# Editing a minibinder against a gammaproteobacterial metallopeptidase

The target is a metallopeptidase from Gammaproteobacteria.

Target sequence: MIAQLTAEQEQLVIDETARYIQLANSLLSTDYQVIPVKFDLTGHTIGMYKRSREQILIRYNALIFSKYFKQNLQQTVPHEVAHYIIDKQFSKKKVLPHGPEWRAMMQQFGAKASRTAQYDLSDIPKRRYSTVPYRCDCQTHQLGVRRHNKVVQRKTNYFCRQCGELLKAV

Starting binder: NDDDDVLSPDEQAAALKAFYRWLVRQGGRLKGRDRRAYRRYIRRYRRLRRRFDANEGNVAAQTRVLERIVRLSKRFFRRLMRAAAQ

A model of the two together, with the target as the first chain:
């Protein structure tokens, strides 16, 4: 079993994330805010910069970080920070993930601009599609557990993209 | 983790706005009874959209408003299709 990240290890990742943001601020003469970090990714996704209407944050996979802690500090952290910085620099333009702008930022961070880490993840569970059936008039949808829990907790609802109807649990 | 086939309330509101804009473009040539329905659709959509915006943070109220916009938009869409077939 892979050990969970300790609170100390989580804080080190948070601090390294902040350090890269402040490094970018120094290099670009900007004042972008240090944004929240969460350790809530599962499956084989290592990290993710997320921007939504409600929040901007960076998410990391705690199990993958525990297995490859030093490598992730050196590569995943600047990778996700680069996405944040590029989003701030080019906020109204369409920018391809891992495009020339992102690669230039990674180079300034002194980090390898690789899209794929060469990790052995065979001992980390792949995301199981634990889903709950929901229905509209036209079809059945399989909602992931996180979305299902939000519906149960009355935090949101979901609608069918095709017919527009509210989805109800089967 | 593919969520393309379902929409959150904000995503649904955006999709319904895009559908509204398309429906308005298609309905501009309607006449008679159909033109009255077209004008009614625009007025009702605008009122419901204001109500959606006014209920930020109230999931139940926003959900009810979105369901009404869906029904309203589908009724008007069916009228457009019927008019185009004649």
């Amino acid at each position: 079993m892979i050990a969970q990240l300790t609170a100390e290890q989580e804080q080190l990742v948070i601090d390294e994330t902040a350090r890269y943001i402040q490094l970018a601020n120094s290099l670009l003469s900007t004042d972008y805010q240090v944004i929240p970090v969460k350790f809530d990714l599962t499956g084989h996704t290592i990290g993710m910069y997320k921007r939504s209407r409600e929040q901007i944050l960076i998410r990391y996979n705690a199990l993958i970080f525990s297995k490859y802690f030093k490598q992730n500090l050196q590569q995943t952290v600047p990778h996700e920070v680069a996405h944040y910085i590029i989003d701030k620099q080019f906020s109204k333009k369409k920018v391809l993930p891992h495009g020339p702008e992102w690669r230039a930022m990674m180079q300034q961070f002194g980090a390898k601009a690789s899209r794929t880490a060469q990790y052995d993840l065979s001992d980390i569970p792949k995301r199981r599609y634990s889903t709950v059936p929901y229905r509209c008039d036209c079809q059945t949808h399989q909602l992931g557990v996180r979305r299902h829990n939000k519906v149960v907790q009355r935090k949101t609802n979901y609608f069918c993209r095709q017919c527009g109807e509210l989805l109800k649990a089967v | 983790n593919d969520d393309d086939d379902v929409l959150s309330p904000d995503e649904q509101a955006a999709a319904l706005k895009a559908f509204y804009r398309w429906l308005v473009r298609q309905g501009g040539r309607l006449k008679g009874r159909d033109r009255r329905a077209y004008r009614r659709y625009i007025r009702r959509y605008r009122r419901l959209r204001r109500r959606f915006d006014a209920n930020e943070g109230n999931v139940a109220a926003q959900t009810r408003v979105l369901e009404r916009i869906v029904r309203l938009s589908k009724r008007f869409f069916r009228r457009l299709m019927r008019a185009a077939a004649q």

All structures and binding effects here are computed estimates that await experimental confirmation.

## K74A

In the starting binder, the first template for editing, K74 on helix 3 forms a salt bridge with target E165 and a hydrogen bond to the backbone of target C163. Is K74A harmful or helpful?

Harmful, the prediction suggests, so the template stays. Alanine makes no lasting target contact, though binder T63 gains packing on target F159. Lysine's reach and positive charge probably anchor this part of the helix.

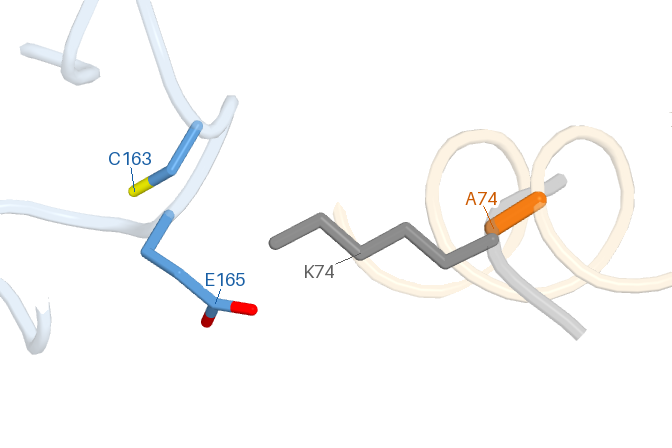
K74A beside target C163 and E165, with the old side chain gray, the new one orange and target residues blue. Here and below, any dashes link polar atoms that lie close in one sampled model; some don't hold up in repeat predictions, and the text doesn't count them.

## E67Q

Binder E67, on helix 3, rests against target L166. Is E67Q something I'd regret ordering, binding-wise?

No, it improves predicted binding, and this design becomes the template. Glutamine rests against the same leucine, so the contacts don't explain the gain. Removing a negative charge may suit a spot beside hydrophobic L166 and the target's acidic E165.

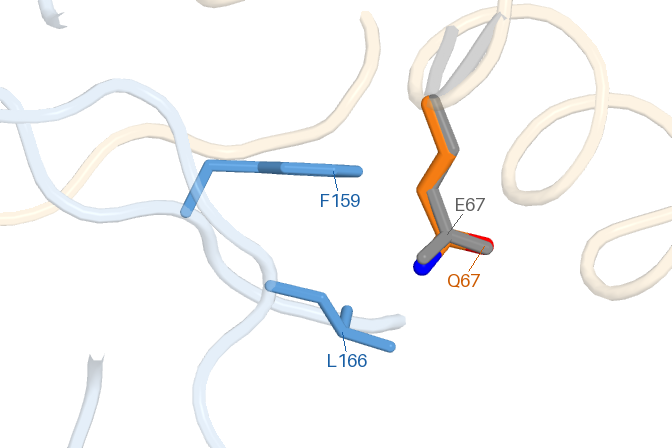
E67Q near target F159 and L166, with the old binder laid onto the new pose.

## L7Q and Q12F

L7, in the binder's N-terminal loop, pairs backbones with target F159 and leans on target R161. Binder Q12, on helix 1, touches F159 and hydrogen-bonds to the backbone of target G164. Is binding preserved with L7Q and Q12F together?

No, it is predicted to fall, and neither edit is kept. Q7 retains leucine's contacts, adding packing on F159 and a hydrogen bond to the backbone of target C160. F12 lies against F159 and G164 without the hydrogen bond. Among other changes, binder E11 gains a salt bridge with R161, while binder D5 lets go of target H141. The losses may outweigh the gains, but neither edit can be blamed alone.

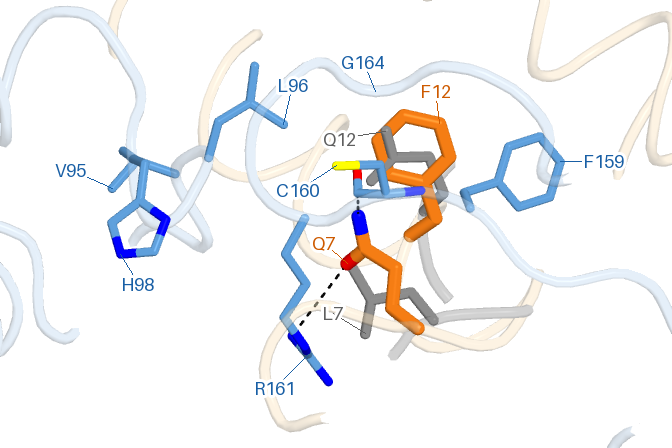
L7Q and Q12F with target residues including F159, C160, R161 and G164.

## T63Q

Binder T63, on helix 3, hydrogen-bonds to target N157 and sits against both N157 and L166. What does T63Q mean for target engagement?

Much weaker engagement is predicted, so the template keeps threonine. Glutamine makes the same contacts, which leaves the large drop unexplained. Perhaps compact, branched threonine fits readily where a longer, flexible side chain pays to be held still.

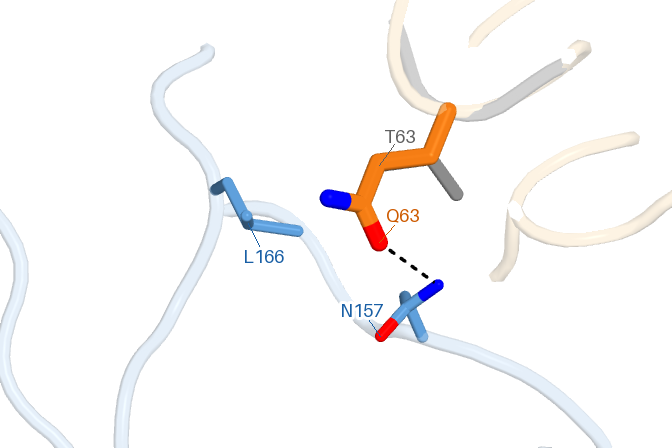
T63Q beside target N157 and L166, with the old binder laid onto the new pose.

## V59H

Binder V59, on helix 3, nestles against K155 and T156 in a target loop. Where does V59H land relative to the template?

Below it in predicted binding, and the edit is dropped. Histidine keeps K155 but loses T156. A flat, polar ring probably fits this loop less well than an aliphatic side chain.

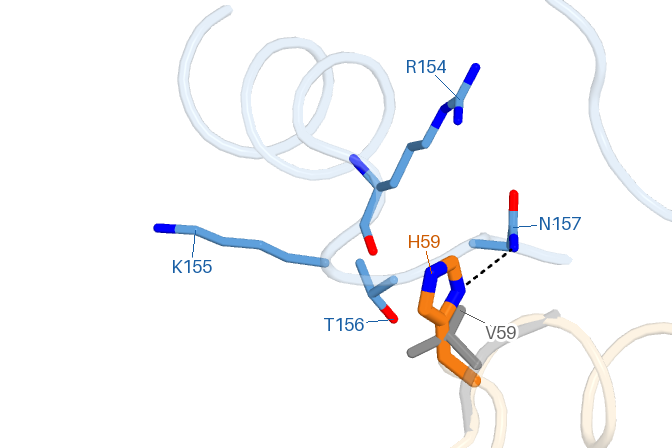
V59H near target R154, K155, T156 and N157, with the old binder laid onto the new pose.

## D3N

D3, in the binder's N-terminal loop, meets target R147 through a salt bridge, packing and a backbone hydrogen bond. What's the binding verdict on D3N?

Indifferent: no real change is predicted, and the template stands. Neutral asparagine has no stable hold on the target, which suggests that this link to R147 contributes little.

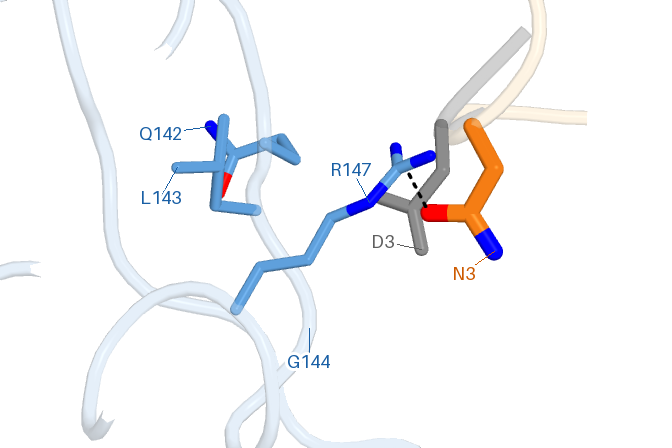
D3N with target Q142, L143, G144 and R147.

## F77L

Binder F77, on helix 3, lies against target P100. Does F77L hurt or help?

Neither, by the computed estimate, so F77 stays. The smaller leucine loses the proline contact, which is probably peripheral to the interface.

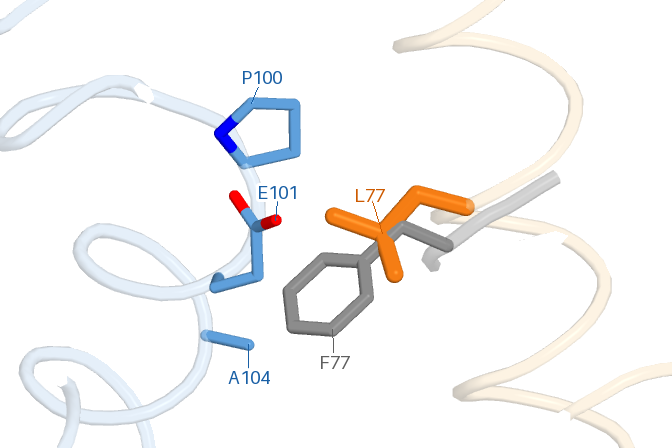
F77L near target P100, E101 and A104.

## A14G

Binder A14, on helix 1, makes no consistent contact with the target. Would I regret ordering A14G?

Not really; predicted binding is unchanged, though the edit is not carried forward. Glycine makes no contact either. It tends to loosen helices, but no such cost shows here.

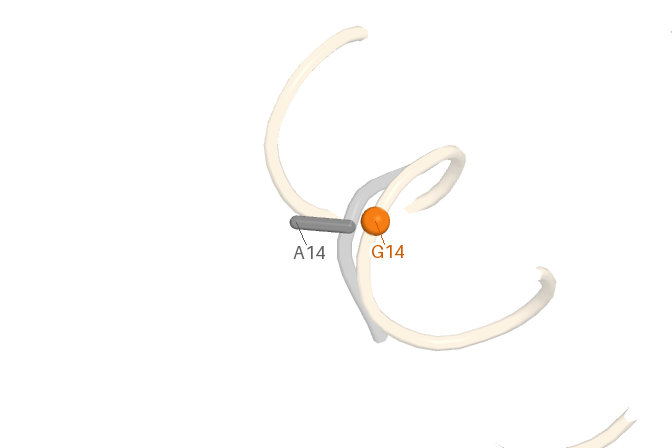
A14G, with no target residue close enough to draw.

## L7I

Binder L7 joins its loop backbone to that of target F159 and rests on target R161. Is binding preserved in the L7I design?

Yes, essentially preserved in the prediction, and the template keeps leucine. Isoleucine holds both contacts and adds packing on F159. Nearby, binder D5 trades target H141 for Q162, and binder V6 reaches target L143 and R147. The backbone pairing probably works equally well with either hydrophobic side chain.

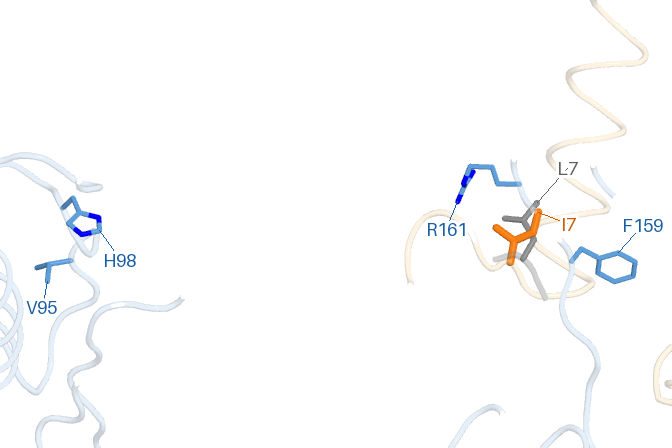
L7I among target V95, H98, F159 and R161.

## V6I

V6, in the same binder loop, tucks against target H141, Y158 and L167. What consequence does V6I have for target engagement?

Probably none, as modelled, so valine stays. Isoleucine keeps those partners and adds target L143. The pose shifts, with binder L7 gaining packing on target F159 and binder D5 losing H141. The patch seems to accept a larger hydrophobic group without net benefit.

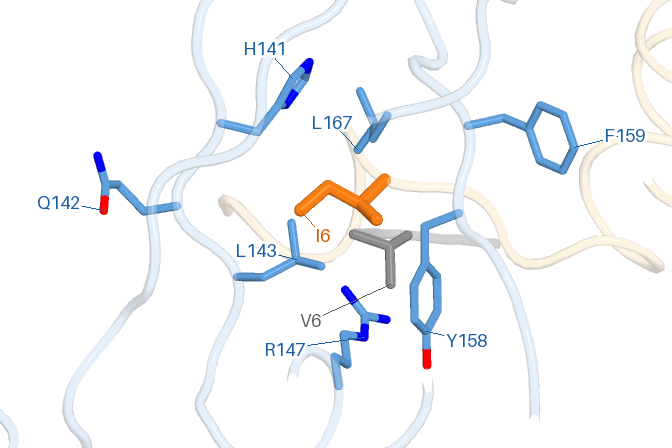
V6I with target residues including H141, L143, Y158 and L167.

## D5T

Binder loop residue D5 touches and hydrogen-bonds to target H141, and pairs backbones with target R161. Where does D5T land against the template?

On par in predicted binding, and the template is unchanged. Threonine keeps the hydrogen bonds but loses the packing on H141. A negative charge appears unnecessary here.

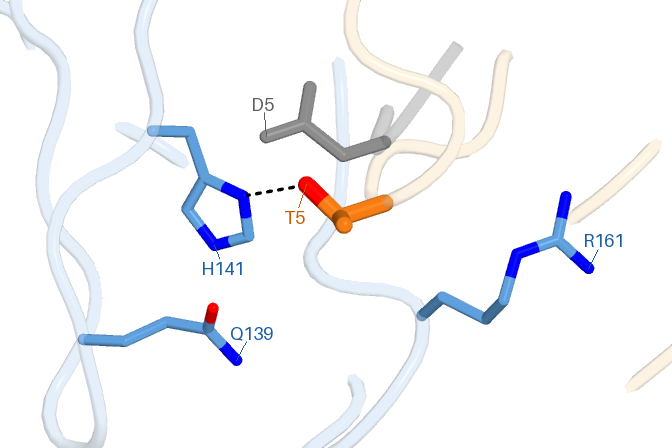
D5T beside target Q139, H141 and R161.

## S8D

S8, in the binder loop just before helix 1, only grazes target N157, Y158 and F159. What's the verdict on S8D?

Favorable: stronger binding is predicted, and this design becomes the template, carrying E67Q with it. Aspartate settles against Y158. That firmer contact may explain the gain, and the negative charge may also suit a target loop bearing R154 and K155, although no salt bridge appears.

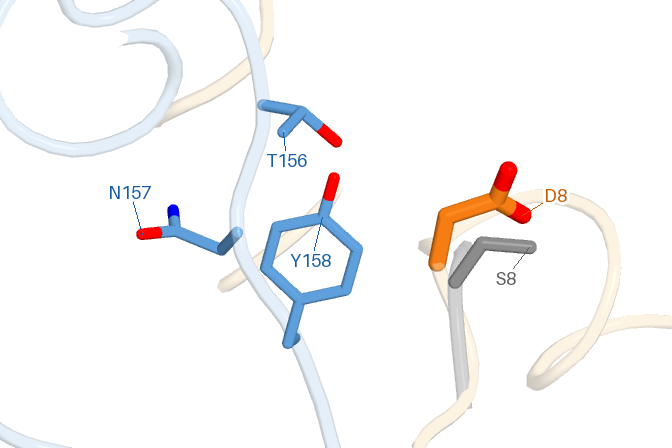
S8D next to target T156, N157 and Y158.

## Q12L

Binder Q12, on helix 1, leans on target F159 and hydrogen-bonds to the backbone of target G164. Is Q12L harmful or helpful?

Neither, according to the prediction, so glutamine stays. Leucine keeps F159 but cannot form the hydrogen bond. The pose moves, bringing binder P9 and T63 onto F159, while T63 loses its packing on target N157. Extra packing around the aromatic ring may offset the lost bond.

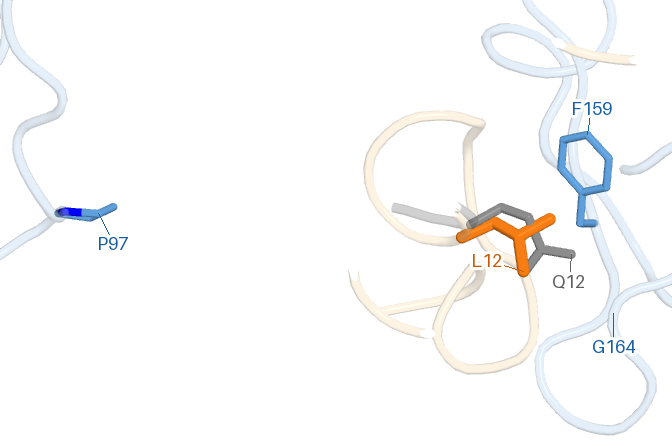
Q12L near target P97, F159 and G164.

## F19R and D34K

Neither binder F19, on helix 1, nor D34, on helix 2, stays in contact with the target. Would I regret ordering F19R and D34K together?

No, computed binding improves, and both edits enter the template. The pose shifts, but neither new residue engages the target, so direct contacts offer no explanation. The added positive charge might alter how the helices settle or act at a distance. Neither edit can take the credit alone.

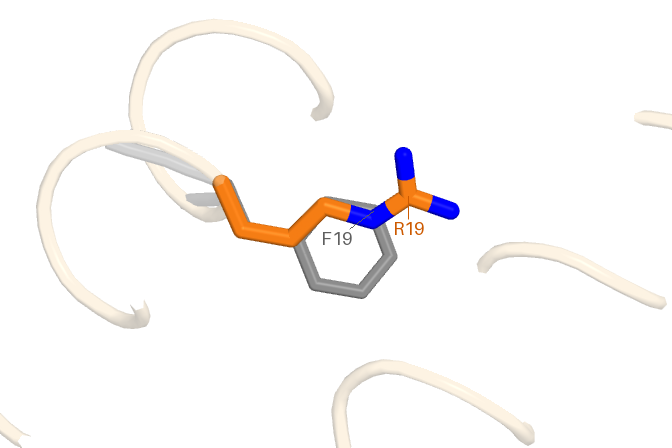
F19R, with the old binder laid onto the new pose and no target residue close enough to draw.

## V59A

Binder V59 sets helix 3 against target K155 and T156. Does the V59A design preserve binding?

No, predicted binding is reduced, and valine remains. Alanine merely brushes the target loop from R154 to N157. Its methyl group is probably too short to fill the space.

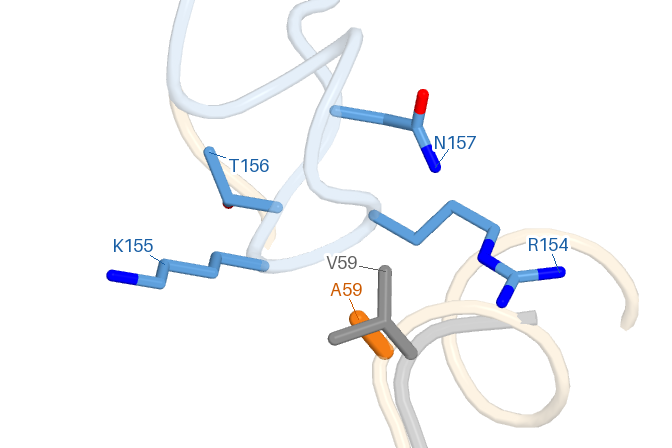
V59A facing target R154, K155, T156 and N157.

## D5Q

Binder D5 holds target H141 by packing and a hydrogen bond, while its backbone pairs with that of target R161. What should D5Q do to target engagement?

No change is expected, and the template keeps aspartate. Glutamine retains only the backbone pairing, while binder D2 picks up packing on H141 and hydrogen bonds to target Q142. The backbone probably matters more than the side chain here, although D2 may be compensating.

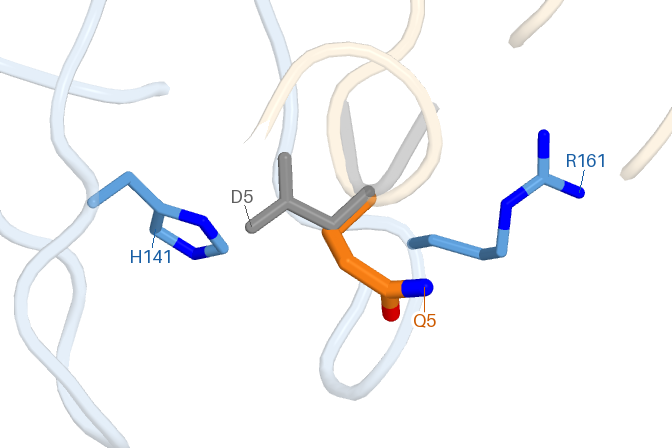
D5Q beside target H141 and R161.

## V59L

The template's V59 lies against target K155 and T156. Where does V59L land by comparison?

Level with the template in predicted binding, so the edit is not adopted. Leucine touches target R154, T156 and N157 in a shifted pose, and binder T63 loses its packing on N157. Valine and leucine both pack against T156, whereas histidine and alanine do not, suggesting that this site needs enough aliphatic bulk to make that contact.

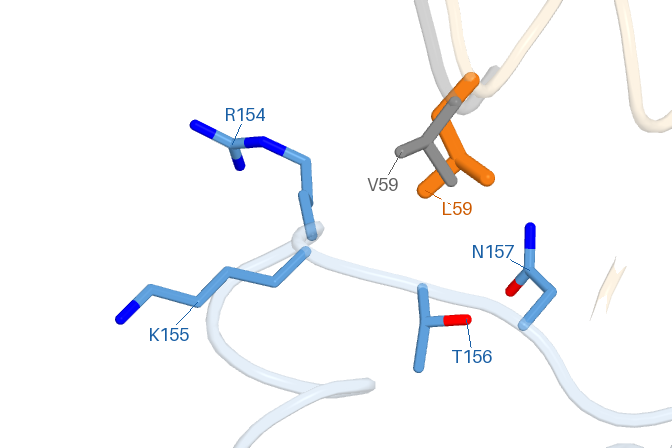
V59L alongside target R154, K155, T156 and N157.

## E67Q, S8D, F19R and D34K together

Which design comes out best overall?

The one carrying these four edits, which is predicted to bind far better than the start and has a confidently modelled interface.

Its sequence: NDDDDVLDPDEQAAALKARYRWLVRQGGRLKGRKRRAYRRYIRRYRRLRRRFDANEGNVAAQTRVLQRIVRLSKRFFRRLMRAAAQ

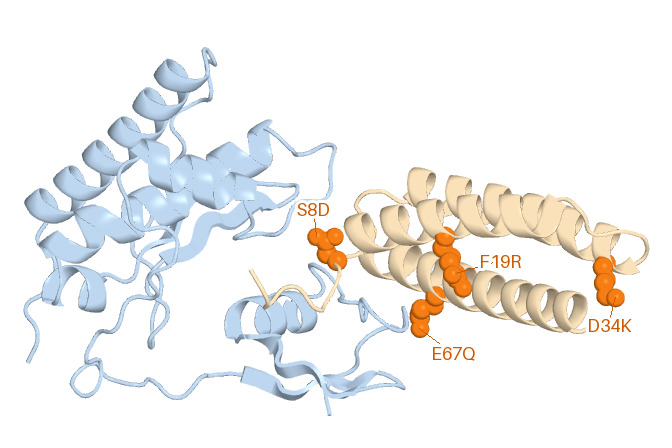
The whole final complex, with the target pale blue, the binder pale orange and the side chains that differ from the start as orange spheres.

What does this target want from a binder?

The predictions favor gripping the target's stretch from K155 to L167 with both the N-terminal loop and helix 3. In the loop, binder positions 5 and 7 pair backbones with target R161 and F159. Position 5 accepts aspartate, threonine or glutamine, while branched hydrophobic side chains serve at 6 and 7. Aspartate is favored over serine at 8, against target Y158. On helix 1, either glutamine or leucine at 12 covers F159.

On helix 3, the predictions favor valine or leucine at 59, compact threonine at 63, neutral glutamine at 67 and lysine at 74 to meet target E165. Binder L66 and V70 touch target F159 and G164 respectively, and loop residue D4 forms a salt bridge with target R147, but no edit tests these positions. Away from the interface, binder R19 and K34 are favored as a pair.

The predictions argue most strongly against glutamine at 63, and also against alanine or histidine at 59, alanine at 74, and L7Q combined with Q12F.